The target is a heavy-metal-associated domain-containing protein from Maribacter.

Target sequence: MKSLLTMLSLFLFVNISLGQENQKDILSLDKNNLSMATIGIEGMACQEGCADKIASNLQHSNGVVSALVSYAEKEAVITYDAGITTPELLKNIITNTKVKDYVCTIDSITIKERIK

Starting binder sequence: SEEEKRLVEAFEEFRGINKKFFEKGKDPKDLLERLKKLAEEMGLSPNDMFYLIALNMREAGNDREMQKFLAKAERILMDQ

The predicted pose of the binder on its target:
Amino acid sequence: MKSLLTMLSLFLFVNISLGQENQKDILSLDKNNLSMATIGIEGMACQEGCADKIASNLQHSNGVVSALVSYAEKEAVITYDAGITTPELLKNIITNTKVKDYVCTIDSITIKERIK
Amino acid sequence: SEEEKRLVEAFEEFRGINKKFFEKGKDPKDLLERLKKLAEEMGLSPNDMFYLIALNMREAGNDREMQKFLAKAERILMDQ
């Protein structure tokens, strides 16, 4: 069995799959509906145990393209499809995320929409 | 469509640029300036640029340093 040929075939297959997946992601969202929300968060205990959990919950919710939650900055920066979700729903995800007995509160929200 | 194919090609190109700039420790502003040049070359809109940054942030997953790098570029673009 030629191991170099096998490695080339596997490499080619992986690249094709990634390209195909990226095309679906690009085409699945209405880029003209994308908005960014910066949500101030109080009550996070640490980056790894609290902020990262909130980020994961946001990242898995419908309509969220990306979410970065920073303990140091006490904020979430979320890019989302405004045709699918809303800042109120995103706030609820944040405030409903529990790590042990911690409950986070919202300090502020700033919404920025793109110039088309 | 041609526009969708152009955007997919731009996404692939920008992924490579982002990785190179991040590994070299470049300023997020430099990444954004390079993205603007790519956008001029490929006929991309400001919304396209924002979308490309956001998609690369999504692809970075749990790589917080990569996400912070891209988020800084995203914020600079939004402030312009």

All structures and binding effects described here come from computation, and none has been measured.

## Mutant 1: E4S

Binder E4, in helix 1, rests against target L27 and is swapped for serine. The predicted effect is positive, and this mutant becomes the parent. S4 only grazes L27, while the neighbouring binder E3 gains a salt bridge to target K31. Removing a long acidic side chain from beside a leucine may let E3 settle against the lysine.

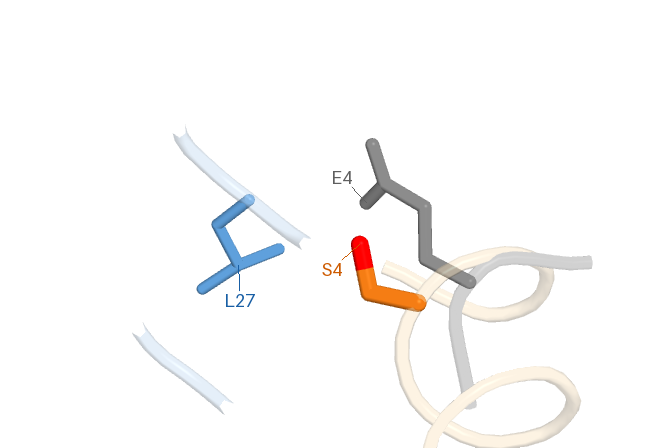
E4S beside target L27, with the old side chain gray, the new one orange and target residues blue. Only one of the repeated predictions is pictured each time, with dashes for its possible hydrogen bonds; only those that persist from model to model count as bonds in the text.

## Mutant 2: R58Y

R58, in binder helix 3, forms a salt bridge with target D25 and lies against target V65. With tyrosine in its place, predicted affinity falls, and the parent is kept. Y58 still touches V65 but cannot pair its charge with D25. Binder M57 picks up target S66, while binder A54 loses V65. The missing positive charge is a plausible cause.

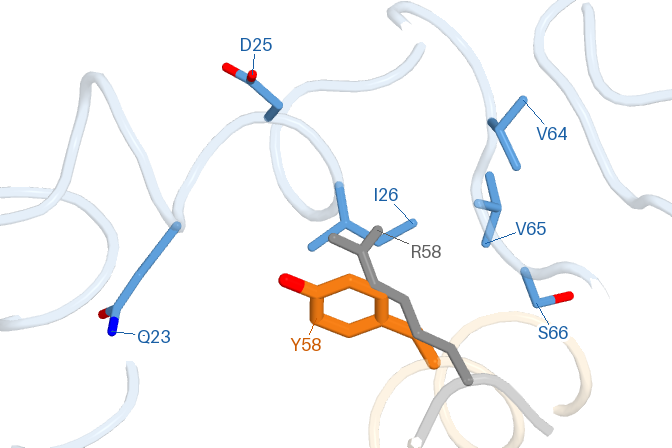
R58Y with target D25, V64, V65 and S66.

## Mutant 3: R58E and L77E

Two glutamates enter the binder, replacing R58, the partner of target D25 and V65, and L77, a helix 4 residue with no persistent target contact. The pair is predicted to be very harmful and is dropped. No reliable binding pose emerges. E58 might repel D25, and E77 might disturb the binder's own packing, but their effects cannot be separated.

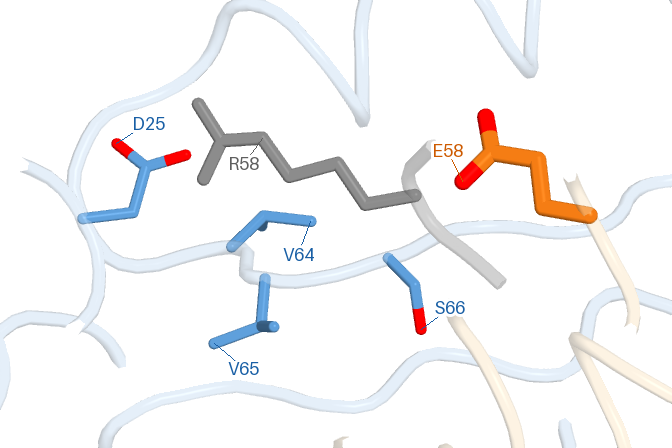
R58E overlaid on the parent's pose, with target D25, V64, V65 and S66.

## Mutant 4: N47F

Binder N47, in helix 3, touches target R114 and hydrogen-bonds to the backbone of target I115. The swap to phenylalanine makes the modelled interaction much weaker, so the parent stands. The mutant cannot be placed on the target with confidence. A phenyl ring cannot replace the amide's hydrogen bond, and it may also be too bulky for this spot.

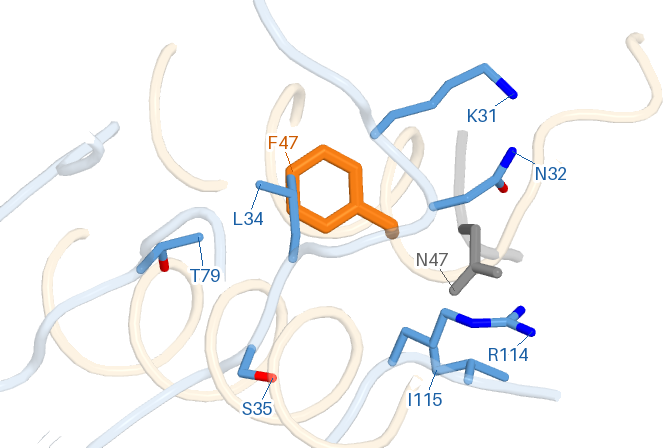
N47F overlaid on the parent's pose, near target K31, N32, R114 and I115.

## Mutant 5: R58A and K68R

Alanine replaces binder R58, which contacts target D25 and V65, and arginine replaces binder K68, which lies against target L68 from helix 4. This mutant is predicted to bind more weakly and is not retained. Its pose is too uncertain to assign contacts. Losing the reach and charge of R58 would fit the earlier swaps there, although K68R may contribute.

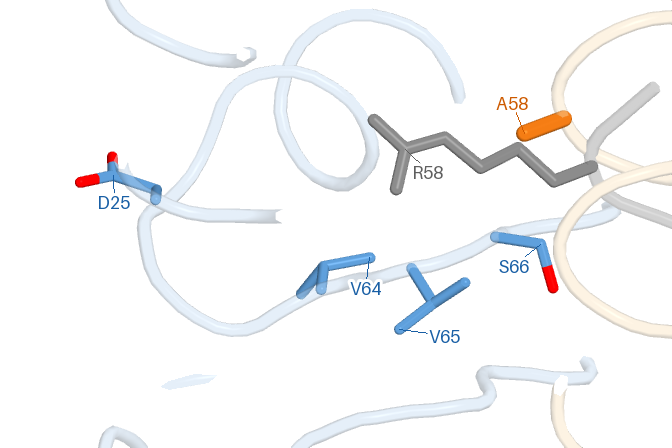
R58A with target D25, V64, V65 and S66.

## Mutant 6: L7R and F50M

Both swaps replace hydrophobic binder residues: L7 in helix 1 touches target I26 and K31, and F50 in helix 3 spans target L34, S35, M36 and T79. The predicted effect is negative, leaving the parent unchanged. R7 keeps only I26, and M50 only L34. Binder Y51 gains target D25, but binder E3 loses its salt bridge to K31 and binder R58 leaves target V65. Methionine may cover the target's strands less well than a flat ring, and arginine may repel K31; either could account for the result.

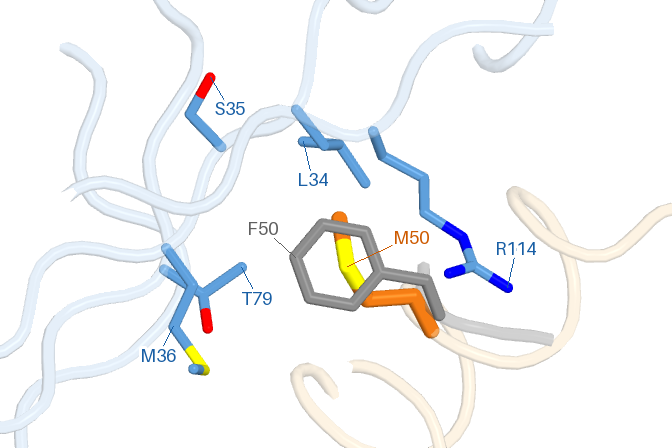
F50M with target L34, S35, M36, T79 and R114.

## Mutant 7: N47M and A71E

Binder N47, which contacts target R114 and the I115 backbone, becomes methionine. Binder A71, which just brushes target L68 from helix 4, becomes glutamate. Predicted affinity falls sharply, and neither swap is kept. No dependable pose is found. Like phenylalanine, methionine lacks the amide that bonds to I115, though a new charge beside L68 could also be costly.

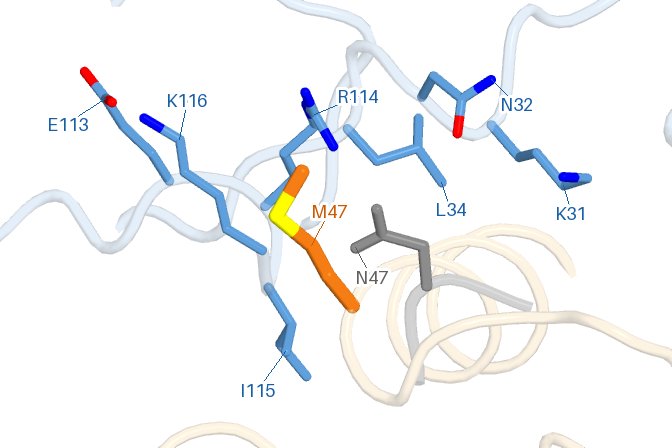
N47M overlaid on the parent's pose, near target K31, N32, R114 and I115.

## Mutant 8: M78L

M78, near the end of binder helix 4, sits against target M36 and K112 and is swapped for leucine. The modelled interaction gets much stronger, making this the new parent. L78 retains both contacts and adds target I115, while binder R64 gains target L68. Leucine is branched and less flexible than methionine, and probably fits this largely nonpolar patch more snugly.

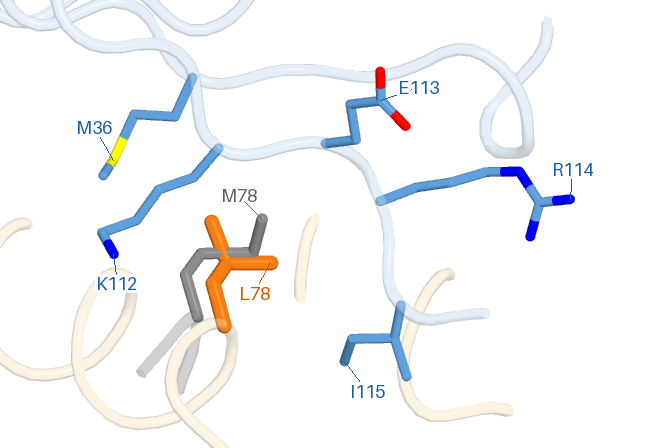
M78L with target M36, K112 and I115.

## Mutant 9: R34I and Y51F

R34, in binder helix 2, has no lasting contact with the target. Y51, in binder helix 3, hydrogen-bonds to the backbone of target D25 and I26 and nestles among target I26, L29, K31 and L34. Swapping them for isoleucine and phenylalanine is predicted to be helpful, and both pass into the parent.

F51 gives up the hydrogen bonds, keeps the packing and adds target V65, while I34 stays off the interface. Binder N47 gains a hydrogen bond to target N32, binder R58 reaches target Q59 and the V64 backbone, and binder F50 loses target R114. The mostly hydrophobic pocket may suit a ring without a hydroxyl, but an indirect effect of I34 cannot be excluded.

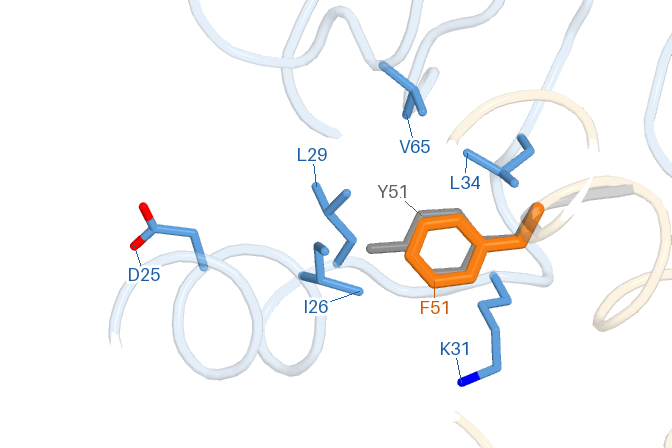
Y51F with target D25, I26, L29, K31, L34 and V65.

## Mutant 10: R64Q

Binder R64, in helix 4, lies against target Q47 and L68. With glutamine here the binder is predicted to bind more weakly, so arginine stays. Q64 keeps L68 and hydrogen-bonds to the backbone of target V69, but loses Q47. Arginine's length may matter, as may its charge, since it pairs with target D52 in the starting design.

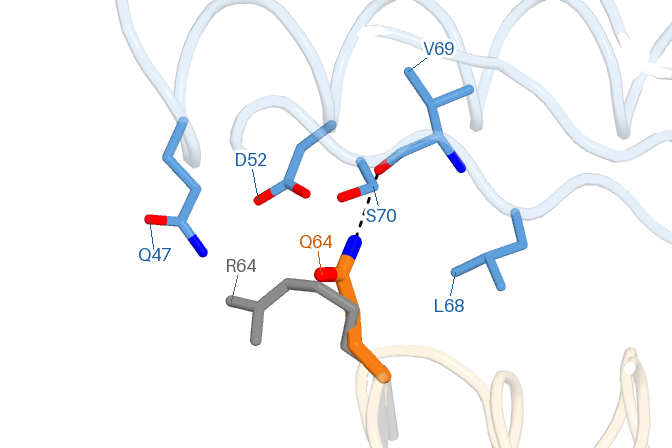
R64Q with target Q47, D52, L68 and V69.

## Mutant 11: D48Q

Glutamine replaces D48 of binder helix 3, which both touches target K31 and forms a salt bridge with it. The predicted effect is strongly negative, and the swap is discarded. Q48 makes no consistent target contact, the binder shifts position, and binder F50 loses target S35. The charge pair with K31 appears to hold helix 3 in place in a way that a neutral amide cannot.

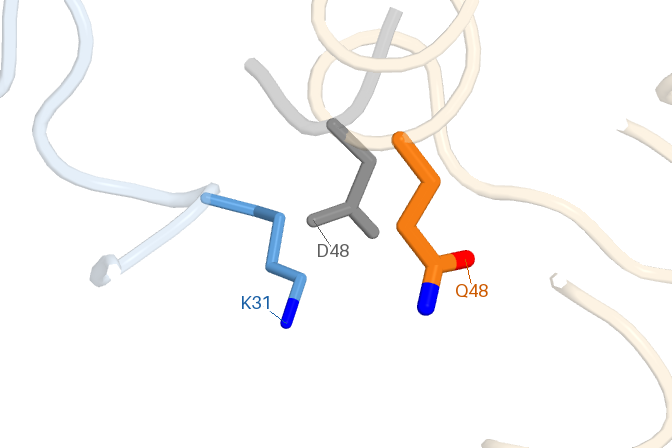
D48Q with target K31.

## Mutant 12: M57G and L78I

Binder M57, in helix 3 and in marginal contact with target S66 and L68, becomes glycine. Binder L78, seated on target M36, K112 and I115, becomes isoleucine. Together they are predicted to be harmful, and the parent is retained.

G57 loses touch with the target, whereas I78 keeps the leucine's partners and adds target E113 and R114. Other contacts form too, but binder P46, D48 and F50 lose their packing against target I115, K31 and S35, respectively. Glycine and the β-branched isoleucine both favor helices less than the residues they replace, so either might unsettle the binder.

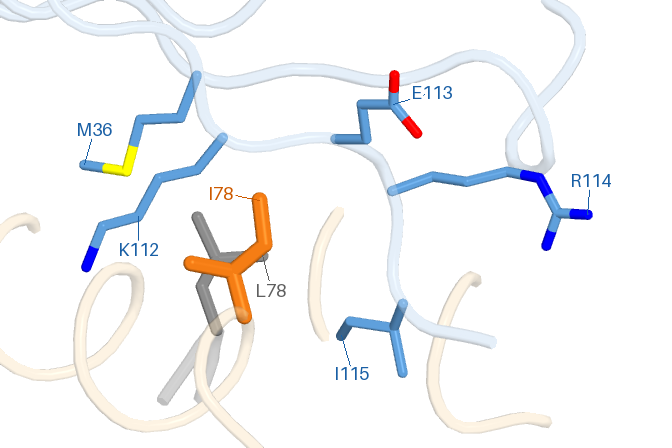
L78I with target M36, K112, E113, R114 and I115.

## Mutant 13: S45T

S45 lies in the binder loop before helix 3 and has no regular contact with the target. The swap to threonine is predicted to be harmless but brings no clear gain, so it is not carried forward. T45 also stays clear of the target, although binder R75 now touches target K112. There is probably room here for the extra methyl group.

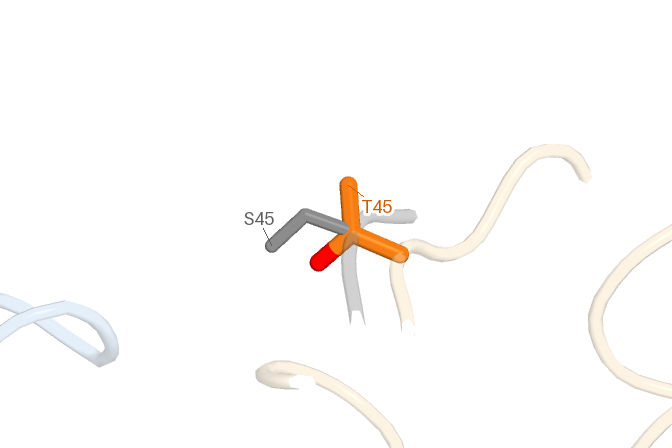
S45T, with no target residue close enough to draw.

## Mutant 14: F51Y and L77M

Tyrosine returns in place of binder F51, which sits among target I26, L29, K31, L34 and V65. Methionine replaces binder L77, which in this parent touches target I115. The modelled interaction gets far weaker, and the parent stays as it is.

Y51 keeps the same packing without regaining its earlier hydrogen bonds. M77 leaves I115, as do binder P46 and N47, the latter also losing its backbone hydrogen bond. New contacts from binder N47 to target K31 and from binder M57 to target S66 evidently do not compensate. The loosened hold on I115 is a likely cause, but neither swap is tested alone.

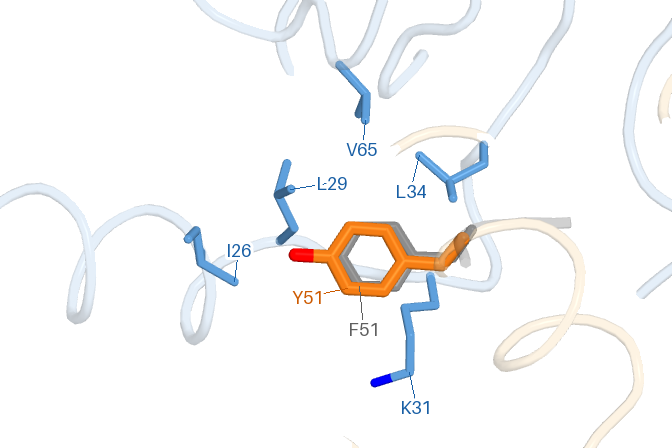
F51Y with target I26, L29, K31, L34 and V65.

## Mutant 15: M57T and Q67K

Threonine replaces binder M57, which skims target S66 and L68, and lysine replaces Q67 of binder helix 4, which rests on target L68. Predicted affinity falls, and both swaps are set aside. T57 touches S66, and K67 keeps L68 while hydrogen-bonding to target Q59 and the A67 backbone. Binder F51 and R58 also gain contacts, and only the one between binder F50 and target S35 is lost. These contacts do not explain the outcome.

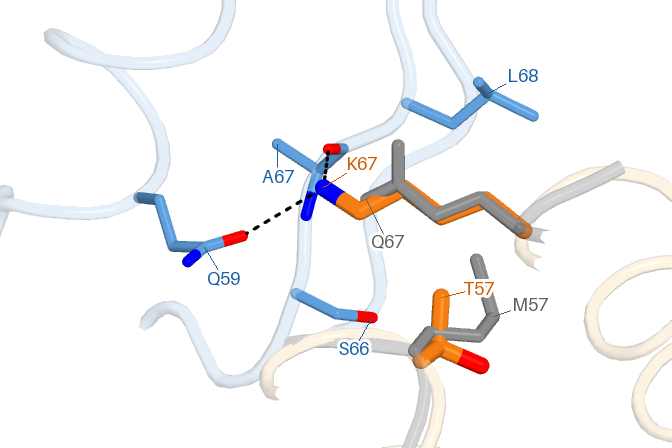
Q67K and M57T with target Q59, S66, A67 and L68.

## Mutant 16: E3I

Binder E3, in helix 1, forms a salt bridge with target K31 and is swapped for isoleucine. This mutant is predicted to bind much more weakly, so the parent keeps its glutamate. I3 finds no stable partner on the target. As with binder D48, the result suggests that K31 needs an acidic side chain here.

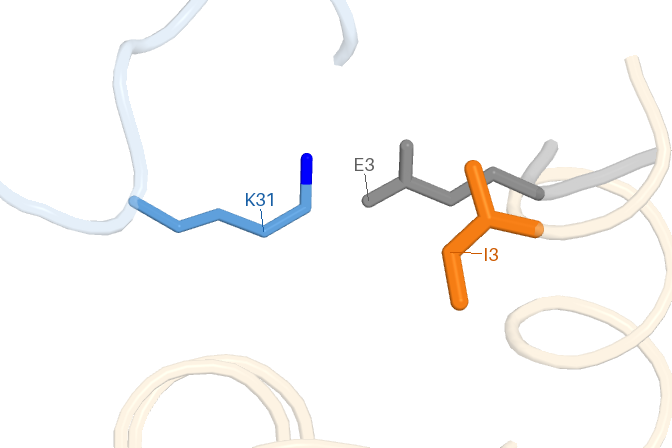
E3I with target K31.

## Mutant 17: P46D

Aspartate replaces P46, which begins binder helix 3 and leans on target I115. The predicted effect is negative, and the parent is unchanged. D46 makes no sustained target contact, and binder N47 and L77 also let go of I115, despite new contacts from N47 to target K31 and from binder R58 to the target Q59 backbone. Proline's rigid, nonpolar ring probably helps seat I115, a role for which a carboxylate is poorly suited.

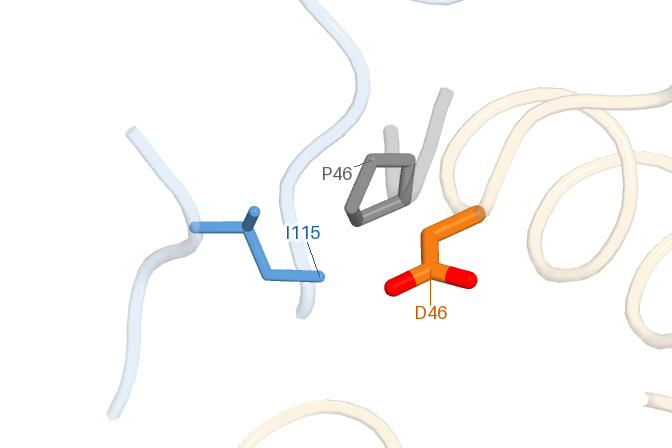
P46D with target I115.

## What the predictions favor

The best design is mutant 9, which carries E4S, R34I, Y51F and M78L. It has a confidently modelled interface and is predicted to bind much more tightly than the starting binder.

Final binder sequence: SEESKRLVEAFEEFRGINKKFFEKGKDPKDLLEILKKLAEEMGLSPNDMFFLIALNMREAGNDREMQKFLAKAERILLDQ

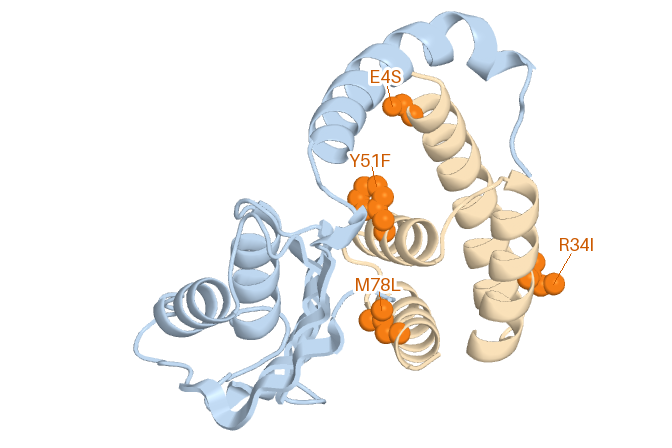
The final complex, with the target pale blue, the binder pale orange and side chains that differ from the start as orange spheres.

The predictions favor an aromatic core on binder helix 3, with F50 across target L34, S35, M36 and T79, and F51 in the pocket lined by target I26, L29, K31, L34 and V65. Support for these exact residues comes from paired swaps. Target K31 calls for acidic side chains at both binder positions 3 and 48, with a small serine preferred to glutamate at position 4.

Around target I115, the modelled interface is best served by binder P46, L77 and L78 for nonpolar packing and N47 for a backbone hydrogen bond. Leucine at 78 gives the largest predicted gain from a single swap. Long, basic arginines are favored at binder position 58, by target Q59 and V65, and at 64, by target Q47 and L68.

The changes to avoid, according to the predictions, are removing either acid that faces K31, putting a large hydrophobic residue at binder position 47, replacing R58 or R64, and loosening the cluster around I115. Extra contacts alone do not ensure higher predicted affinity, especially when established ones are lost.